# Nanobody mutations at the surface of an AMP-binding protein

The target is an AMP-binding protein from Chitinophaga sp. GbtcB8.

Target sequence: MLTYRQLDEHANRLAHYLQTKYSVGNGVLVGIFQERSEWQVISILGIMKAGAAYVPVDPAYPQERIRYILSDSDLRVLLDEAALSQFREELADYPVTALPRTLQPD

Starting nanobody (VHH), numbered sequentially rather than by an antibody scheme: QVQLVESGGGLVQAGGSLRLSCAASGSISSYNVVGWYRQAPGKQRELVAAILLKDIIYYADSVKGRFTLSRDNAKNTVYLQMNSLKPEDTAVYYCNVQKSRAYWGQGTQVTVSS

Here is the predicted structure of the unmutated complex.
């Protein structure tokens, strides 16, 4: 079980990861396709900290409904279990500090 | 679908308090995220406080210990109690709820004079 501080630190790291790897920022949608867990909370918070919005995709939905949501939502990236596994392998590469309040586009 | 109406903003001296309210047109207990953002002139909108997955409360470091987020499910209303206000807290405050998509209120101005 993660403490509040650990959740916040992971969310900060995820926000940096999303920004760096996928150019996630203001106006961007990021999907969450995960079972319920602490990592779902980290994902939501990380997306919000990056200035983006998330789109929940419930794994229990029928596949046709999942396809519809994904096709309708214009997601920059989908945080599924594979994406989370990749992020967790790279976790130490990203800062635990919050993103700057003003972001510059590259 | 859901409509959000913020109230309670205004002008206050530094060290003072304000309580923001956000009335929702539907049940707030059904949303995965309920919270407040703020945007100062020339800045990105930033997350201030949120209730995540119905029971986890997050506060930005800049407001932790000074702001308190709460809700009244019977009134479909979210509150942000803001104490020990600083000029840096000056911003438009936006109520936000999120389930399958995000919904935003119109914003309420908070101005903290020194």
């Amino acid at each position: 079980m993660l403490t509040y501080r650990q959740l916040d630190e992971h969310a900060n790291r995820l926000a940096h990861y999303l920004q760096t790897k996928y150019s996630v920022g203001n106006g961007v949608l990021v999907g969450i396709f995960q079972e319920r867990s602490e990592w779902q909370v980290i994902s939501i918070l990380g997306i919000m900290k990056a200035g983006a919005a998330y789109v929940p995709v419930d794994p229990a939905y029928p596949q046709e409904r999942i396809r519809y949501i994904l096709s309708d939502s214009d997601l920059r990236v989908l945080l599924d279990e594979a994406a989370l596994s990749q992020f967790r392998e790279e976790l130490a590469d990203y800062p635990v500090t919050a993103l700057p309040r003003t972001l510059q586009p590259d | 679908q859901v409509q959000l109406v913020e109230s309670g903003g205004g002008l206050v001296q530094a060290g003072g308090s304000l309580r923001l309210s956000c009335a929702a047109s539907g049940s707030i207990s059904s949303y995965n995220v309920v919270g407040w953002y703020r945007q100062a002139p020339g800045k990105q909108r930033e997350l201030v406080a949120a209730i995540l997955l119905k029971d986890i409360i997050y506060y930005a470091d800049s407001v932790k210990g000074r702001f308190t987020l709460s809700r009244d499910n019977a009134k479909n209303t979210v509150y942000l109690q803001m104490n020990s206000l600083k000029p840096e807290d000056t911003a438009v405050y936006y109520c936000n709820v999120q389930k399958s998509r995000a919904y935003w209120g119109q914003g309420t101005q908070v101005t903290v004079s020194s």

All structures and effects on binding described here are computed, not measured.

## CDR1, CDR2 and CDR3 around target Leu45 and Tyr54

The first mutant combines N32D in CDR1 with L52V in CDR2, and predicted affinity is essentially unchanged. In the starting nanobody, Asn32 only grazes target Tyr54, while Leu52 rests against target Leu45. The mutant cannot be placed reliably on the target, so contacts do not explain why the pair is tolerated. The starting design remains the parent sequence, the best so far and the basis for the next mutant.

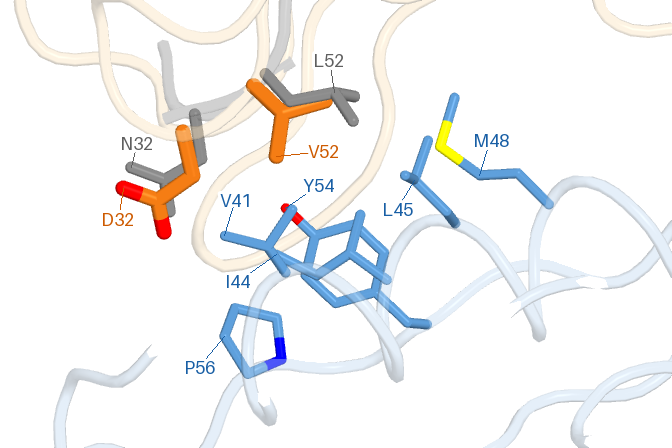
N32D and L52V, with old side chains in gray, new ones in orange and target residues, including Leu45, Met48 and Tyr54, in blue. In every panel, a dashed line is a polar contact in that particular model; the text goes by what most predictions agree on, which may be fewer bonds.

With Q98E and S100D in CDR3, predicted binding is weaker, and neither is kept. The parent's Gln98 lies against target Tyr54 and hydrogen-bonds to its backbone, while Ser100 skims target Val55 and Pro56. The new contacts are uncertain. Glutamate has the shape of glutamine but lacks its hydrogen-bond donor, and added negative charge may suit this uncharged strand poorly. Either mutation could be responsible.

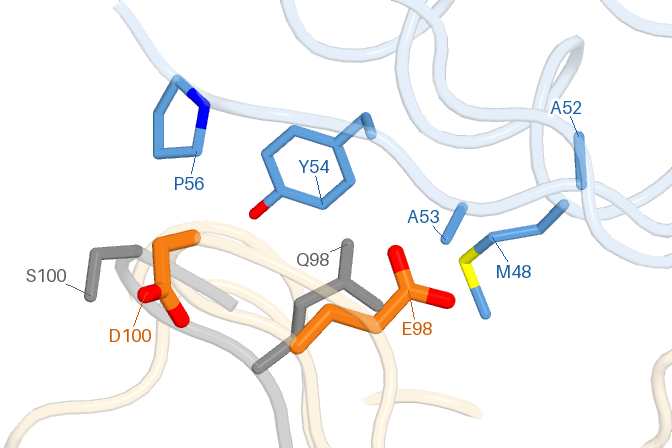
Q98E and S100D beside target Ala53, Tyr54 and Pro56.

## CDR2 and the target helices

Pairing V33P in CDR1 with Y58S in CDR2 gives a poorer predicted binder, so the parent sequence stays. Its Val33 touches target Met48 and Tyr54. Its Tyr58 spans target Tyr4, Asp8, Leu45 and Lys49, all in helices, and hydrogen-bonds to that lysine. The mutant has no dependable model, but serine is probably too small to cover this patch, and proline may distort the CDR1 backbone.

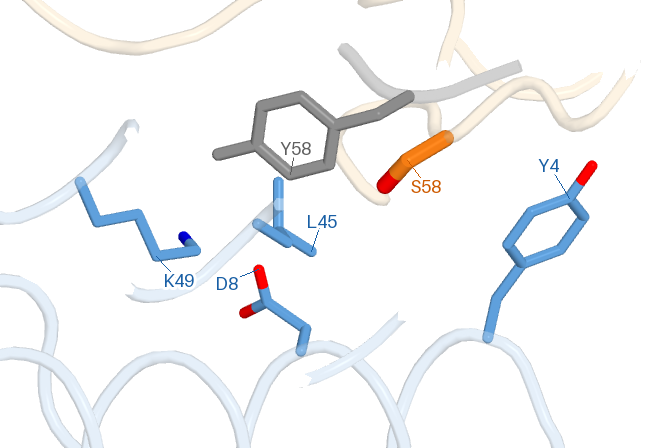
Y58S among target Tyr4, Asp8, Leu45 and Lys49.

With Y58W alone, predicted affinity rises. Tryptophan meets the same target residues as tyrosine, but its hydrogen bond goes to target Asp8 instead of Lys49. The indole NH is a good donor for a carboxylate, so reaching Asp8 while keeping an aromatic ring on the patch plausibly explains the gain. Y58W enters the parent sequence.

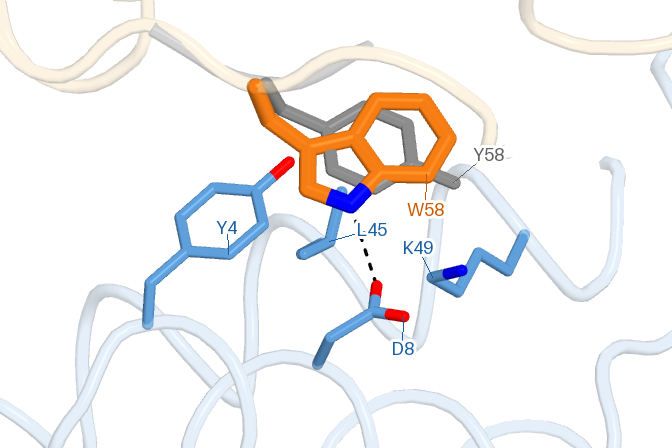
Y58W among target Tyr4, Asp8, Leu45 and Lys49.

The CDR2 pair A50L and L53F is computed to be strongly unfavorable and is dropped. In the parent, Ala50 just reaches target Met48, and Leu53 leans on target Gln40 and Ile44. Both mutations add bulk and may crowd the helix, although the mutant's placement is too uncertain to show a clash.

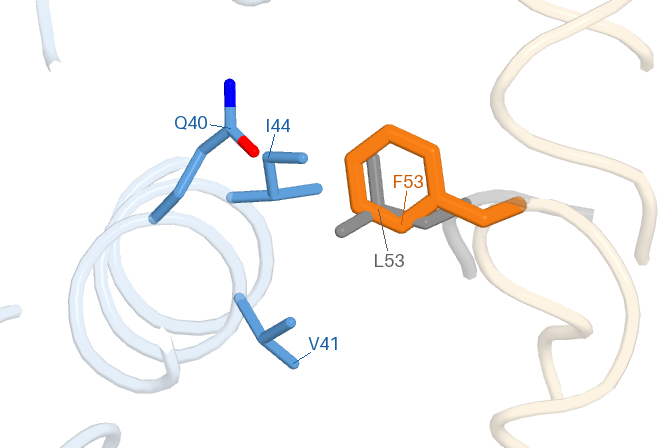
L53F next to target Gln40, Val41 and Ile44.

## CDR3 and CDR1 along the target strand

Q98L is predicted to destabilize the complex greatly. Binder Gln98 sits against target Ala53 and Tyr54 and hydrogen-bonds to the Tyr54 backbone. No trustworthy arrangement emerges for leucine, whose side chain is similar in size but cannot form hydrogen bonds. This suggests that the strand needs a polar partner here, and Gln98 stays.

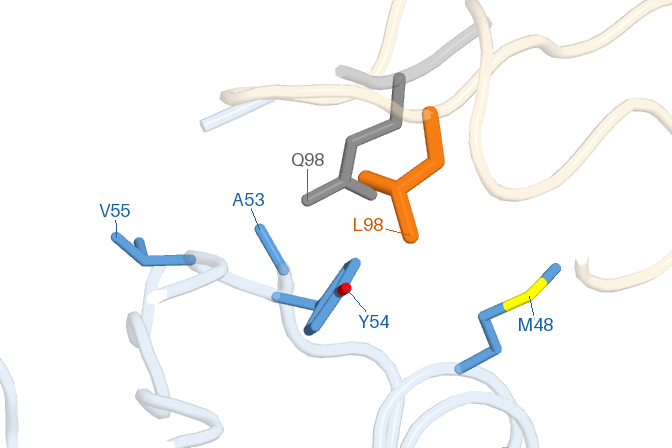
Q98L with target Met48, Ala53, Tyr54 and Val55.

The CDR1 mutation N32R leaves predicted binding about the same. Asn32 hydrogen-bonds to target Tyr54 in the current parent, whereas arginine only brushes it. Elsewhere, framework Gln44 gains a contact with target Leu103. The changes may offset each other, or both may matter little. N32R is not carried forward.

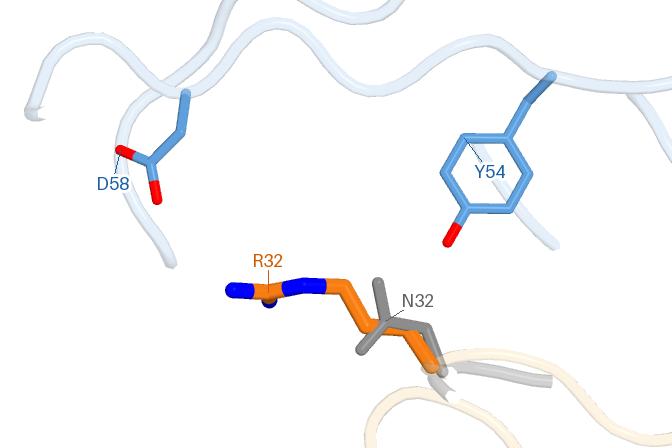
N32R near target Tyr54 and Asp58.

## The helical surface around target Tyr4, Leu45 and Met48

When W58Q and Y59S are made together in CDR2, predicted affinity falls sharply, and the parent sequence is retained. Its Trp58 covers the helical patch and bonds to target Asp8, while its Tyr59 makes a backbone hydrogen bond to target Tyr4. The mutant's geometry is unresolved. Serine could in principle keep a backbone bond, which makes loss of the ring at 58 the likelier cause, but the pair does not isolate it.

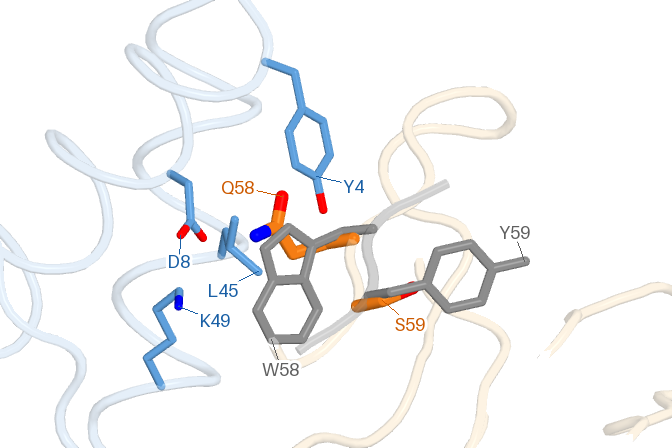
W58Q and Y59S, laid onto the parent's pose, with target Tyr4, Asp8, Leu45 and Lys49.

Combining W58L with K99L in CDR3 yields a much poorer predicted binder, which is also set aside. Binder Lys99 has only marginal contact with target Pro56, in contrast to the broad footprint of Trp58. Neither leucine can be located with confidence. Hydrophobicity alone may be insufficient at 58, since leucine offers neither a flat ring nor a donor for target Asp8, though K99L may contribute.

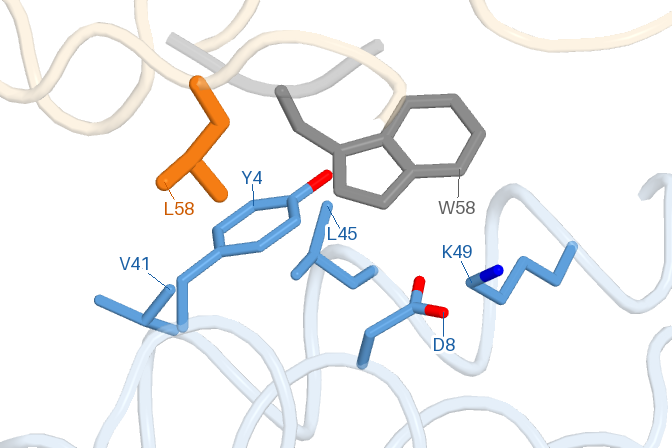
W58L with target Tyr4, Asp8, Val41, Leu45 and Lys49.

For L52R in CDR2, predicted binding is far weaker, so Leu52 remains. That leucine makes a nonpolar contact with target Leu45, and the arginine mutant has no well-defined bound position. A likely reason is the cost of stripping water from a charged group against a hydrophobic stretch of helix.

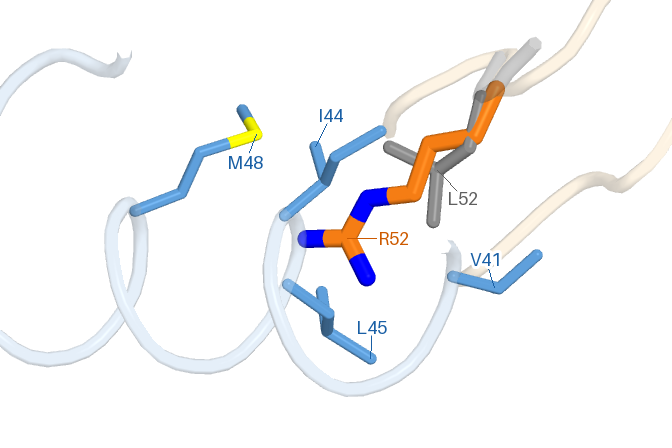
L52R, laid onto the parent's pose, facing target Val41, Ile44, Leu45 and Met48.

V33A in CDR1 together with I57V in CDR2 is computed to be strongly favorable. Ala33 keeps valine's contact with target Met48 but gives up the one with Tyr54. Binder Asn32 now settles against that tyrosine, and binder Gln98 gains a hydrogen bond to the backbone of target Ala52. Position 57 scarcely reaches target Tyr4 before or after. A smaller residue at 33 may let its neighbors sit closer to the strand, but the credit belongs to the pair, and both join the parent sequence.

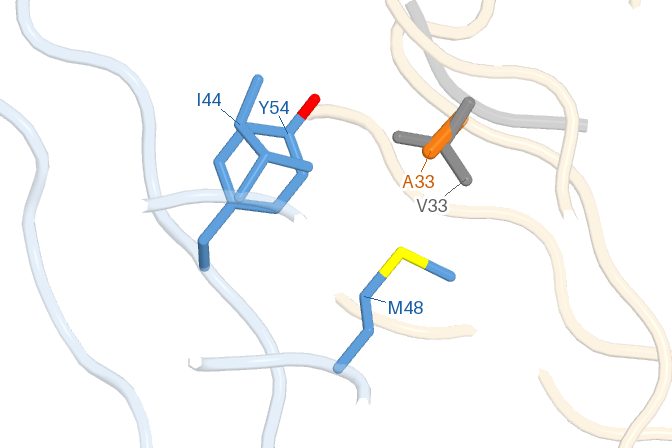
V33A beside target Ile44, Met48 and Tyr54.

L52F is predicted to stabilize the complex and is carried forward. In this background, binder Leu52 contacts target Ile44 and Leu45, whereas phenylalanine lies over Val41 and Ile44. Binder Trp58 also gains a hydrogen bond to target Tyr4. The broad nonpolar ring appears to suit these aliphatic side chains, which sit roughly a helical turn apart.

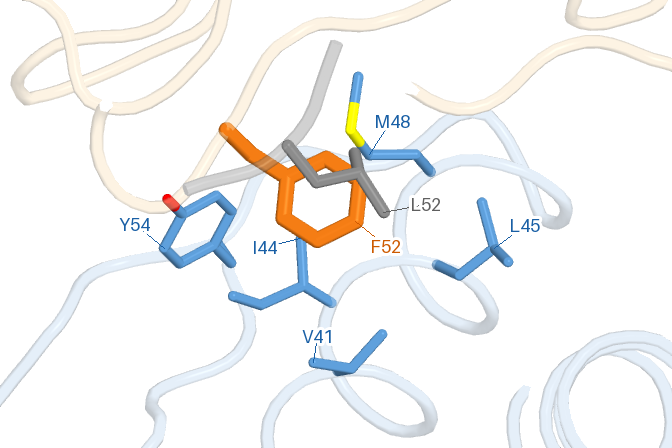
L52F with target Val41, Ile44, Leu45, Met48 and Tyr54.

With A33Y in CDR1 and L53P in CDR2, predicted affinity falls steeply, and both are discarded. The parent's Ala33 touches target Met48, and its Leu53 touches target Gln40 and Ile44. Without a reliable model of the mutant, the causes can only be inferred: tyrosine may overfill the space beside Met48, and proline may sacrifice helix contact or reshape CDR2.

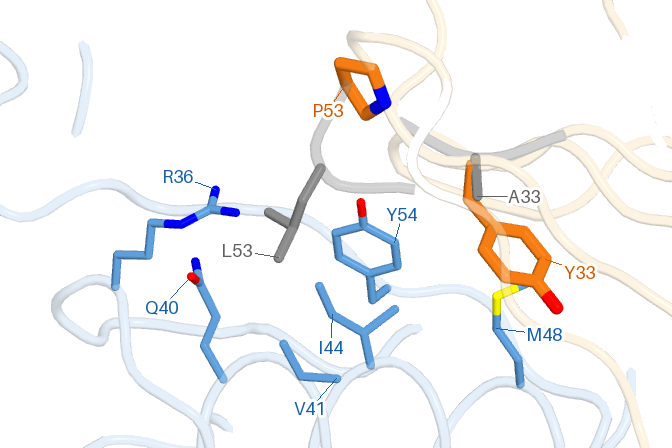
A33Y and L53P, laid onto the parent's pose, near target Gln40, Ile44, Met48 and Tyr54.

## The sites around target Ala53 and Asp8

A102K in CDR3 makes a far poorer predicted binder and is not kept. Alanine hardly reaches target Ala53, while lysine lies against both Ala52 and Ala53. Binder Phe52 also picks up target Leu45 and Met48. However, binder Ala33 loses target Met48, and Gln98 loses its hydrogen bond to the target Ala52 backbone. The long side chain seems to shift the interface, creating contacts that are worth less than those it disrupts.

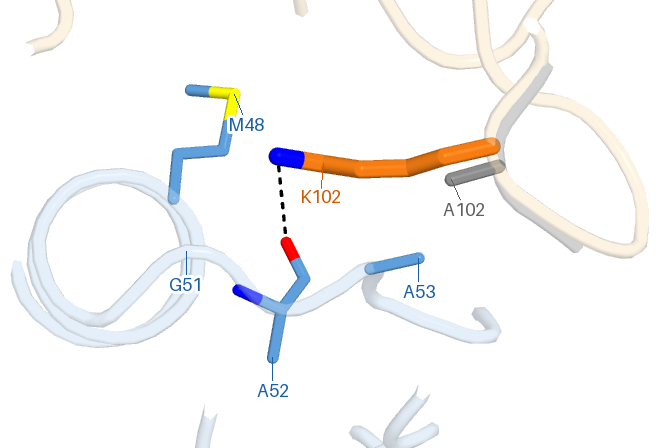
A102K beside target Met48, Gly51, Ala52 and Ala53.

The reversion W58Y is computed to be roughly neutral, so Trp58 stays. Tyrosine keeps the packing against target Leu45 and Lys49 and hydrogen-bonds to Asp8 and Lys49. It loses tryptophan's bond to target Tyr4 and the packing against Tyr4 and Asp8. Meanwhile, binder Phe52 gains target Leu45, and Gln98 loses target Met48. Unlike the tyrosine in the starting design, this one bonds to Asp8, which may explain why tryptophan no longer has a clear advantage.

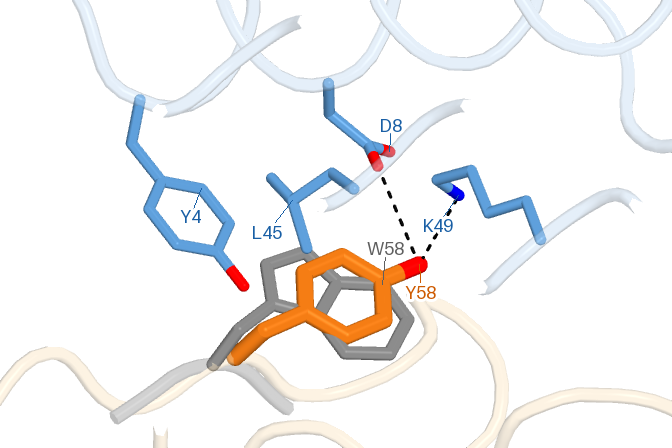
W58Y among target Tyr4, Asp8, Leu45 and Lys49.

Q98I is predicted to destabilize the complex severely, and the parent sequence stands. Its Gln98 contacts target Met48 and Ala53 and hydrogen-bonds to the backbone of target Ala52 and Tyr54. Isoleucine's placement is uncertain, but like leucine it has no amide, so the loss probably reflects those missing bonds.

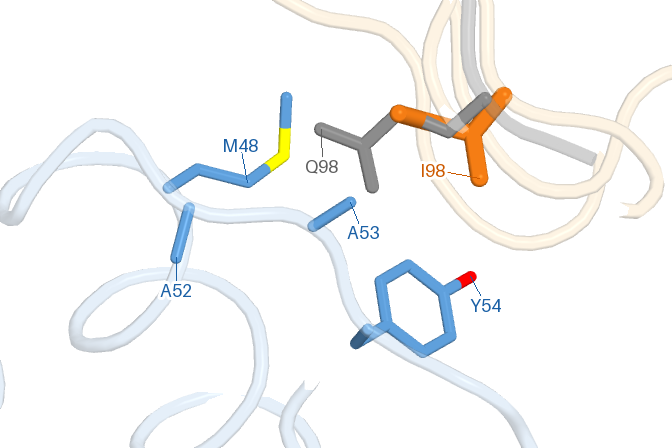
Q98I, laid onto the parent's pose, with target Met48, Ala52, Ala53 and Tyr54.

## The whole interface

The best design carries V33A, L52F, I57V and Y58W. Its predicted binding is much stronger than that of the starting nanobody, and its interface is modelled with confidence.

Final sequence: QVQLVESGGGLVQAGGSLRLSCAASGSISSYNAVGWYRQAPGKQRELVAAIFLKDIVWYADSVKGRFTLSRDNAKNTVYLQMNSLKPEDTAVYYCNVQKSRAYWGQGTQVTVSS

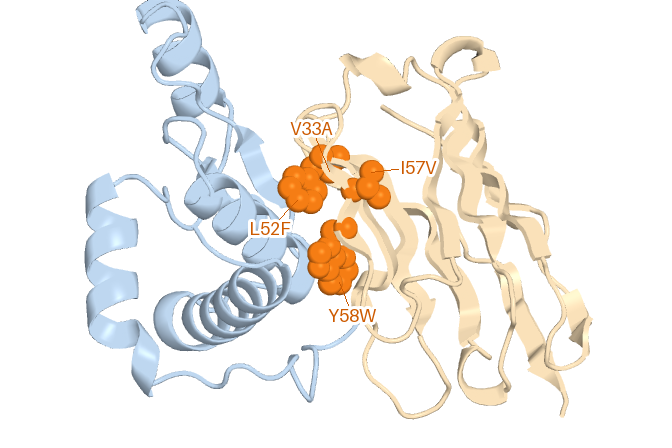
The final complex, with the target in pale blue, the binder in pale orange and side chains that differ from the start as orange spheres.

The predictions favor a binder that covers the target's helices with nonpolar side chains and offers hydrogen bonds to the neighboring strand. Binder position 58 does best with an aromatic residue that can bond to target Asp8: tryptophan or, in the final background, tyrosine. Position 52 favors a hydrophobic residue, with phenylalanine the best tried, and works alongside Leu53 to cover target Gln40, Val41 and Ile44. Position 98 favors glutamine, whose amide can pair with the strand's backbone. Small residues at binder positions 33 and 50 appear to suit target Met48, although that evidence comes from double mutants. Position 32 is comparatively tolerant.

The predictions disfavor arginine at 52, lysine at 102 and aliphatic replacements for Gln98. Less certainly, because these mutations come in pairs, they also argue against removing the ring at 58, adding acidic residues at 98 and 100, and placing bulkier residues at 33, 50 and 53 or proline at 33 and 53.